# Fitting an antibody to the charged sheet of a thioesterase domain

How does an antibody grip a surface where acids and bases lie side by side? This site, on a thioesterase domain-containing protein from Burkholderiaceae, mixes arginines and glutamates around an exposed phenylalanine, so a charge that attracts one residue may repel its neighbor. All structures and outcomes here are computed predictions, untested by experiment.

Target: MAEFPVPSPFIEHLGIRFVRAEHGESELALELAPSHLNTWQVMHGGLTMTLLDVALSLAGRSASPEASGLVTVEMKTTFMQPGHGTVRAFGRVLHRSTTMVYCEGEVRDAEDRLVAKAMGTFKYLRRLAVGREIHRQPGQPSD

Starting antibody Fv: VH: QITLKESGPTLVKPTQTLTLTCTFSGFSLSTVVSYVSWIRQPPGKALEWLALIRFSDGTYNNPSLKSRLTVTKDTSKNQVVLTMTNMDPVDTATYYCARHSATGALAYWGQGTLVTVSS VL: DIQMTQSPSSLSTSVGDRVTITCRASQGVKKELAWYQQKPGKAPKLLIYEGTKLKSGVASRFSGSGSGTDFTFTISSLQPEDVATYFCQQVYKPPYTFGQGTKLEIK

This is the structural model for those sequences.
Amino acid sequence: MAEFPVPSPFIEHLGIRFVRAEHGESELALELAPSHLNTWQVMHGGLTMTLLDVALSLAGRSASPEASGLVTVEMKTTFMQPGHGTVRAFGRVLHRSTTMVYCEGEVRDAEDRLVAKAMGTFKYLRRLAVGREIHRQPGQPSD
Amino acid sequence: QITLKESGPTLVKPTQTLTLTCTFSGFSLSTVVSYVSWIRQPPGKALEWLALIRFSDGTYNNPSLKSRLTVTKDTSKNQVVLTMTNMDPVDTATYYCARHSATGALAYWGQGTLVTVSS
Amino acid sequence: DIQMTQSPSSLSTSVGDRVTITCRASQGVKKELAWYQQKPGKAPKLLIYEGTKLKSGVASRFSGSGSGTDFTFTISSLQPEDVATYFCQQVYKPPYTFGQGTKLEIK
């Protein structure tokens, strides 16, 4: 619940904290550090897009308990104001079908300033039929 | 600039249903970050969190009161509504609505309304 | 449910003194902890969010520390206008429970 549903070293390296993902909604938090800033000393746009991609993806994943995962098809991000201090990203499902999910989200800072908004399209991954024997790396559980 | 105001009856009888309305100014309930909570405080006692409603109309009720609580919203009127069934004198409290800021904390509070439950 | 235990339940001290209030969560809440000030007859006012961050417009004598399960709220030099009841609240996982409060008075 308070942990990412699937571990991601990249997201953990960035310091992004999982808050929740349930019922087609998601919330993430990030305390901005010097390594998160661009040359103008404001939140890097790429980090902002990463935060939104994760938020929208988690929202989409939380709306379909039967899906094994999803991939980003496209995402459009509009940047509006610099973010300061701690920022939060919020995702929500707009619409979904059996195979696709459409999400929107936003990033706000601690003063509730709207830093950025995004809309994205994601495709659910179906669990493929597993063969009789699948080789696994040491330490990974067999499914 | 952002304000919340609770409205509803100040006196209800035991077993009656309480309906409280929270009216918002200075922001729209249609935003993604519009998480709204209801909180109560019996006179001289601690704050008790009751329920929340999210932008997507998703709700979570305090398990101790779960079957008694319903939270809805009417975005056209910029209102959130709490309904609490089977009121009892122990439910006498000041009831607040409050909005979560982007930090998750309750940054915006209504002034509160005292609801007395007595025969 | 996550229980929040606040200590002390009341405190009486002198203007200029350092005030310390603690809040303990029954399970880890990371940094998702807020502190509120409530004056008689008024709604609570947010002072500290994410355990340690001062809300804009709040006096610098207020501070918070901690993460996980153990949190501390401090007033570096008590002022007469700080007489109030203080609450912690976890906002990590619903129900978003409050501590029982600490009533602060001046001798």

Numbering is sequential along each chain. Antibody residues are marked VH or VL, and unmarked residues belong to the target. Each design is built on the working design, the best so far.

## CDR-H1 and the rim of the interface

What happens on changing VH valine 32 to serine and VL lysine 53 to asparagine?

Result: The design scores level with the start, which remains the working design. VH Val32 gives up its packing against Phe90, Arg92 and Glu106, and VL Lys53 its salt bridge to Glu31. The contacts do not explain why these losses are tolerated.

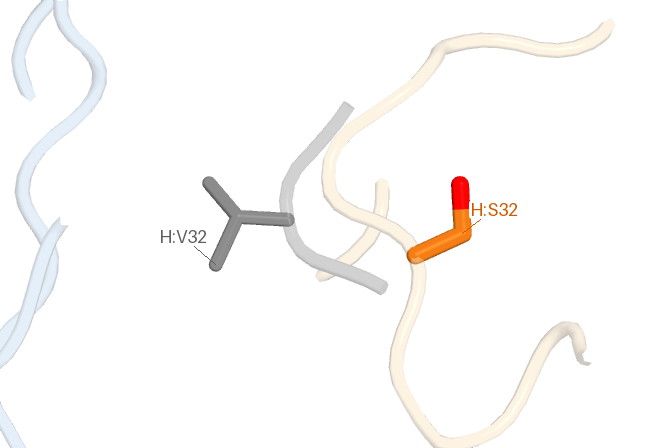
VH valine 32 to serine, with the old side chain (gray) overlaid on the new (orange) and no target residue (blue in other close-ups) near enough to draw. The close-ups each come from a single predicted structure, whose polar contacts are dashed; only those that persist from model to model count as bonds in the text.

What about VH valine 33 to glycine?

Result: It scores far above the start and becomes the working design. The valine rested against Phe90, Glu106 and Arg108. Now the backbones of VH Gly33 and VH Val32 both hydrogen-bond to Arg108, and VH Val32 also reaches Gly91, although VH Ser56 loses a backbone bond to Glu25. Removing the side chain probably lets the loop settle closer to the sheet.

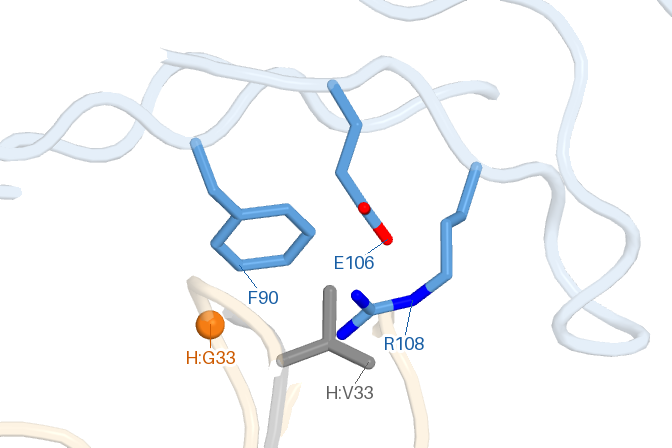
VH valine 33 to glycine, with target Phe90, Glu106 and Arg108.

How do VH serine 101 to threonine and VL tyrosine 92 to histidine fare?

Result: The pair scores far below the working design and is dropped. VH Ser101 only grazed Asp112, as VL Tyr92 did Met1 and Ala2. The mutant cannot be placed reliably on the target, so the cause is unclear.

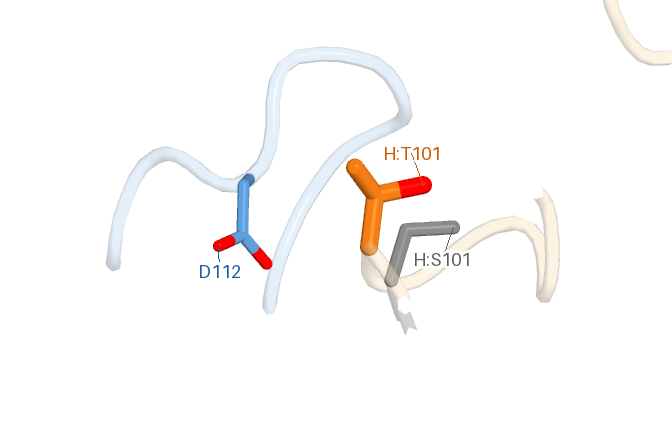
VH serine 101 to threonine, with target Asp112.

What does VL serine 56 to asparagine do?

Result: The score holds about steady, and the mutation is not kept. Asparagine lies against Glu111, which serine only brushed. VH Tyr60 gains a hydrogen bond to Glu22 while VH Ser56 loses packing with Glu25, perhaps an even trade.

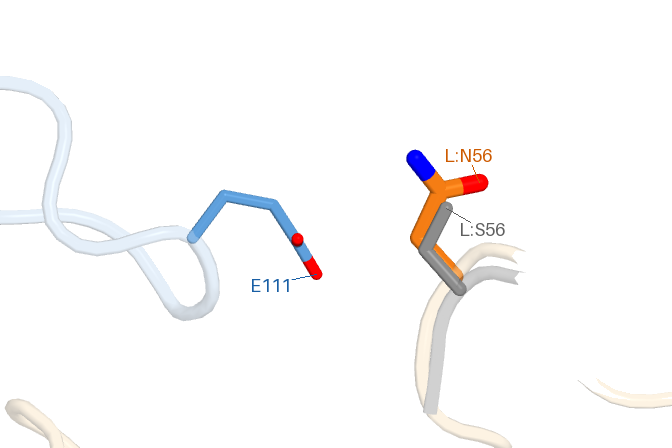
VL serine 56 to asparagine, with target Glu111.

And VL tyrosine 92 to phenylalanine?

Result: This scores on a par with the working design, which stands. Only faint contacts with Met1 and Ala2 disappear, suggesting that the hydroxyl contributes little.

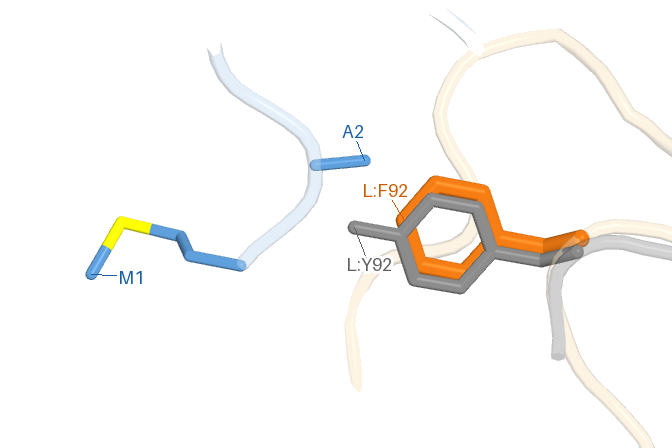
VL tyrosine 92 to phenylalanine, with target Met1 and Ala2.

## CDR-H3, CDR-H2 and their neighbors

What follows from VH serine 101 to glycine?

Result: The design scores about the same and is set aside. Either residue merely skims Asp112, and a new salt bridge from VL Lys30 to Glu3 brings no evident benefit.

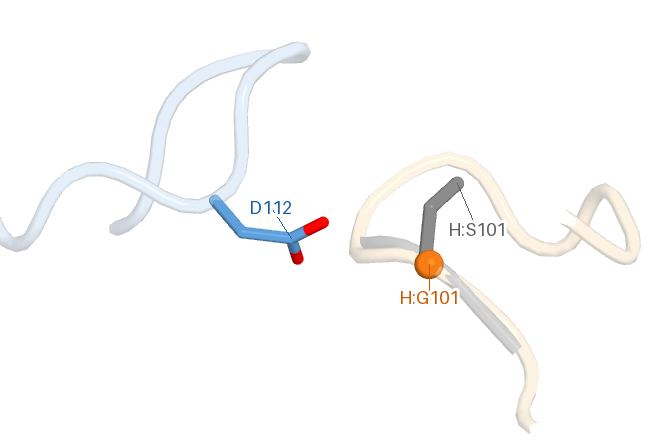
VH serine 101 to glycine, with target Asp112.

What about VH phenylalanine 55 to arginine with VL glutamate 50 to methionine?

Result: Together they score far below the working design, and neither is kept. The ring lay against Glu25 and Arg92, while the glutamate touched Thr86 and paired with Arg88. No dependable pose emerges for the mutant. Placing a positive charge near Arg92 and removing a partner of Arg88 are both plausible causes.

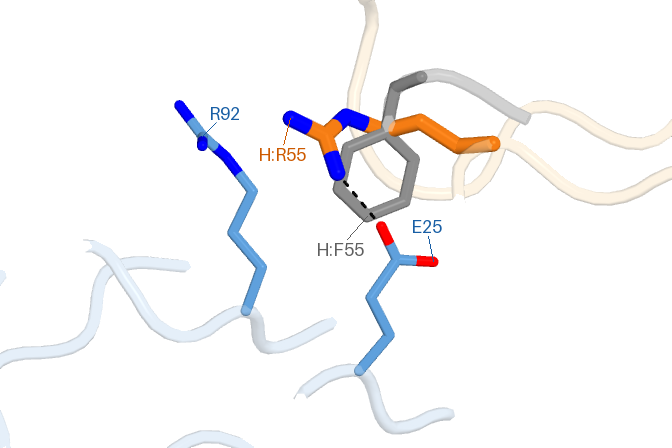
VH phenylalanine 55 to arginine, with target Glu25 and Arg92.

How do VH threonine 31 to aspartate and VH alanine 102 to tyrosine compare?

Result: The design scores far below the working one and is discarded. VH Asp31 loses the threonine's slight contact with Glu106 and Arg108. VH Tyr102 retains the alanine's contacts with Phe90 and Asp112 and hydrogen-bonds to Arg108, but VH Val32 loses its own bond to that arginine. The large ring may disturb the neighboring loop, or Glu106 may repel the aspartate.

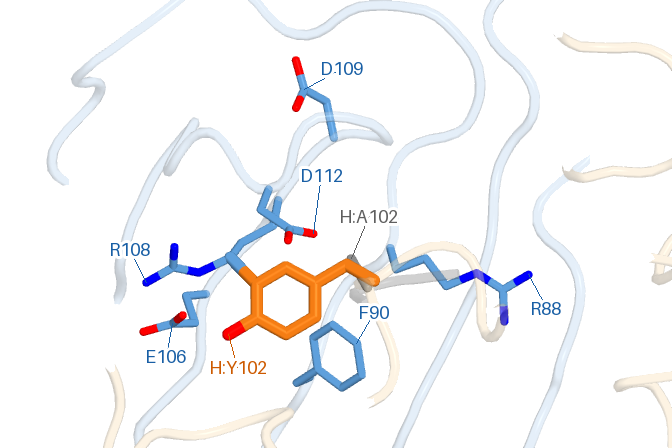
VH alanine 102 to tyrosine, with target Arg88, Phe90, Arg108 and Asp112.

What comes of VH serine 56 to tyrosine plus VH tyrosine 108 to arginine?

Result: Scoring far below the working design, the pair is rejected. VH Ser56 hydrogen-bonded to Glu25, and VH Tyr108 to Asp112. The new pose is too uncertain to read, though either replacement could spoil the geometry of such a bond.

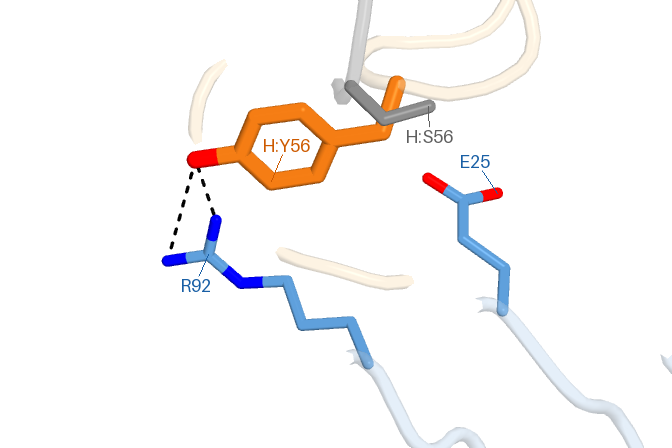
VH serine 56 to tyrosine, with target Glu25 and Arg92.

And VH phenylalanine 55 to tyrosine with VH threonine 103 to tyrosine?

Result: This scores far below the working design and goes no further. VH Tyr55 preserves the packing against Glu25 and Arg92. VH Tyr103 still meets Ala110 but lacks the threonine's backbone bond to Arg88, and VH Ala102 loses its packing with Arg88 and Phe90. Extra bulk may be displacing CDR-H3.

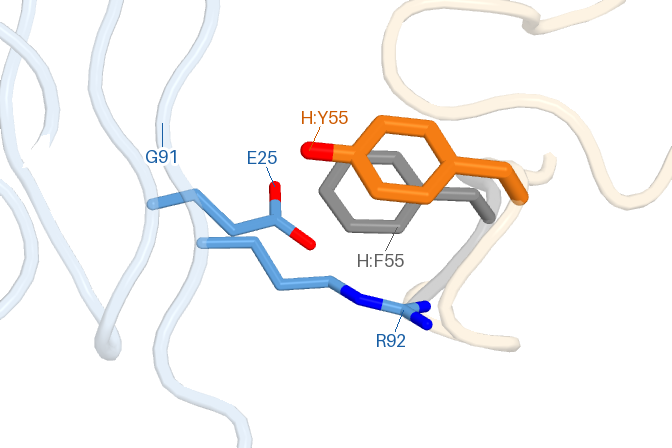
VH phenylalanine 55 to tyrosine, with target Glu25, Gly91 and Arg92.

## The VH loops over the charged strands

What is the effect of VH histidine 100 to arginine?

Result: It scores above the working design and takes its place. Histidine had no stable partner, whereas arginine forms a salt bridge with Glu27. VH Ala102 trades packing against Arg88 for a backbone bond and meets Arg108, and VH Tyr60 bonds to Glu22. These gains apparently outweigh the new arginine's proximity to Arg20 and Arg88.

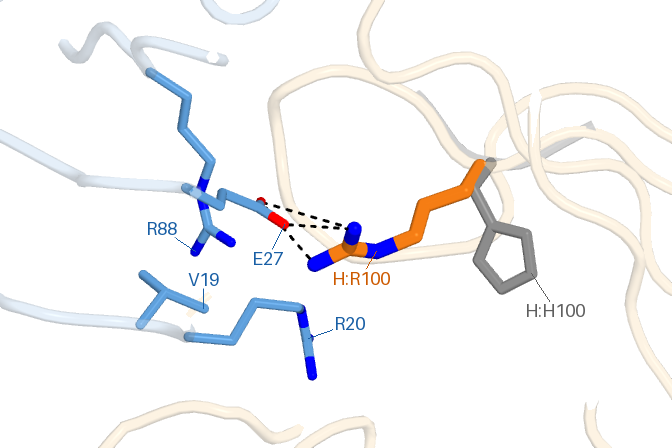
VH histidine 100 to arginine, with target Val19, Arg20, Glu27 and Arg88.

How does VH valine 32 to serine combine with VH phenylalanine 55 to tyrosine?

Result: The combination scores below the working design and is dropped. The ring keeps its partners, but serine makes only glancing contacts where valine nestled against Phe90, Gly91, Arg92 and Glu106 and bonded to Arg108. The VH Tyr60 bond also goes. Since serine was tolerated earlier, any need for valine seems to depend on its surroundings.

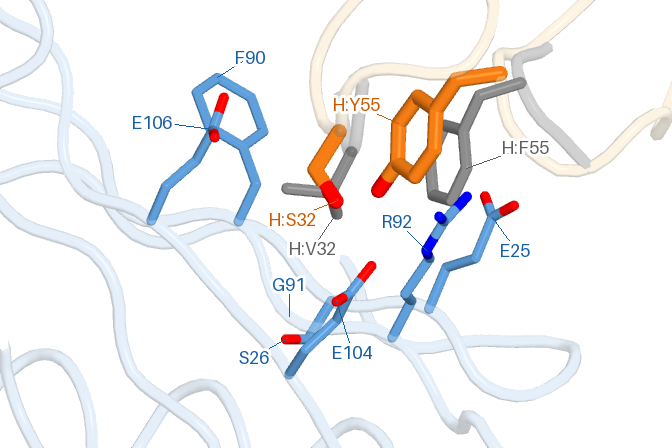
VH valine 32 to serine and VH phenylalanine 55 to tyrosine, with target Glu25, Phe90, Arg92 and Glu106.

What about VH tyrosine 35 to glutamate with VH serine 101 to glycine?

Result: The pair scores above the working design, and both mutations carry forward. The tyrosine grazed Arg20, Glu25 and Glu27, the glutamate grazes only Arg20, and VH residue 101 stays marginal to Asp112. VH Arg54 switches its salt bridge from Glu25 to Glu22 and leans on Arg20, which loses its bond to VL Tyr96. Glycine alone made no difference earlier, hinting that the glutamate helps, perhaps by offsetting nearby positive charge, but it is never tested alone.

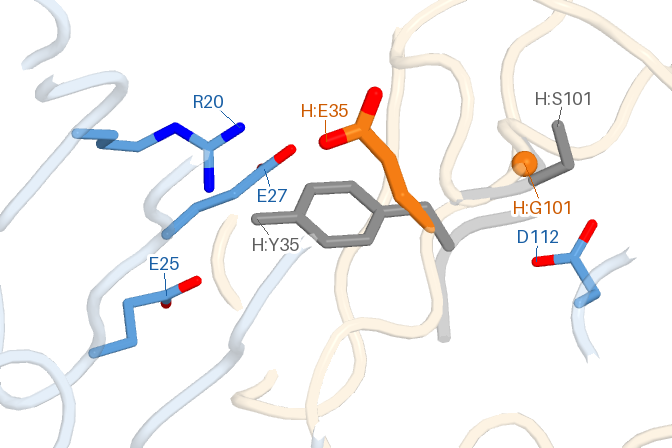
VH tyrosine 35 to glutamate and VH serine 101 to glycine, with target Arg20, Glu25, Glu27 and Asp112.

What does VH phenylalanine 55 to tyrosine do by itself?

Result: It scores level with the working design, so phenylalanine stays. Tyrosine keeps the packing and adds hydrogen bonds to the backbones of Ser26 and Gly91, which may only repay the cost of shedding water. This points to its companions, VH Tyr103 and VH Ser32, as the likelier causes of the earlier declines, although the backgrounds differ.

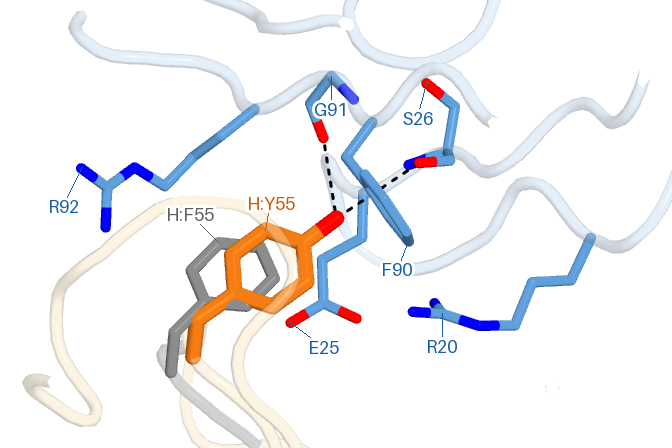
VH phenylalanine 55 to tyrosine, with target Glu25, Ser26, Gly91 and Arg92.

## The whole interface

The best design scores far above the start. It carries four VH mutations: valine 33 to glycine, tyrosine 35 to glutamate, histidine 100 to arginine and serine 101 to glycine.

Final antibody Fv: VH: QITLKESGPTLVKPTQTLTLTCTFSGFSLSTVGSEVSWIRQPPGKALEWLALIRFSDGTYNNPSLKSRLTVTKDTSKNQVVLTMTNMDPVDTATYYCARRGATGALAYWGQGTLVTVSS VL: DIQMTQSPSSLSTSVGDRVTITCRASQGVKKELAWYQQKPGKAPKLLIYEGTKLKSGVASRFSGSGSGTDFTFTISSLQPEDVATYFCQQVYKPPYTFGQGTKLEIK

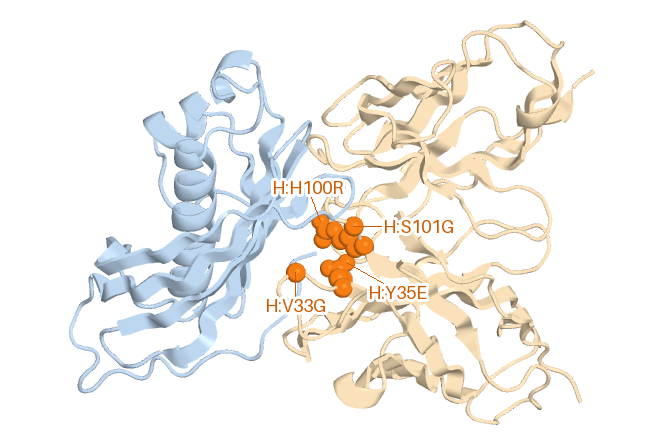
The final complex, with the target pale blue, the antibody pale orange and the mutated side chains as orange spheres.

The predictions favor compact residues around Phe90: VH Val32 and VH Ala102 for packing, with VH Thr103 holding Arg88 through its backbone. Glycine at VH 33 gives the largest gain, although the Arg108 bonds that first accompany it are not evident in the final complex.

Around this center they favor an aromatic ring at VH 55, hydrogen bonds from VH Ser56 and VH Tyr108, and paired charges. VH Arg100 meets Glu27, VH Arg54 meets Glu22 and VH Arg99 meets Asp112, while VL Glu32 and VL Glu50 face Arg17 and Arg88, and VL lysines reach Glu31 and Glu111.

They disfavor designs with tyrosine at VH 56, 102 or 103, arginine at VH 55 or 108, methionine at VL 50, or VH Thr101 with VL His92, though each warning rests on paired mutations. On this sheet, close fit and well-placed charge appear to matter more for predicted binding than added bulk.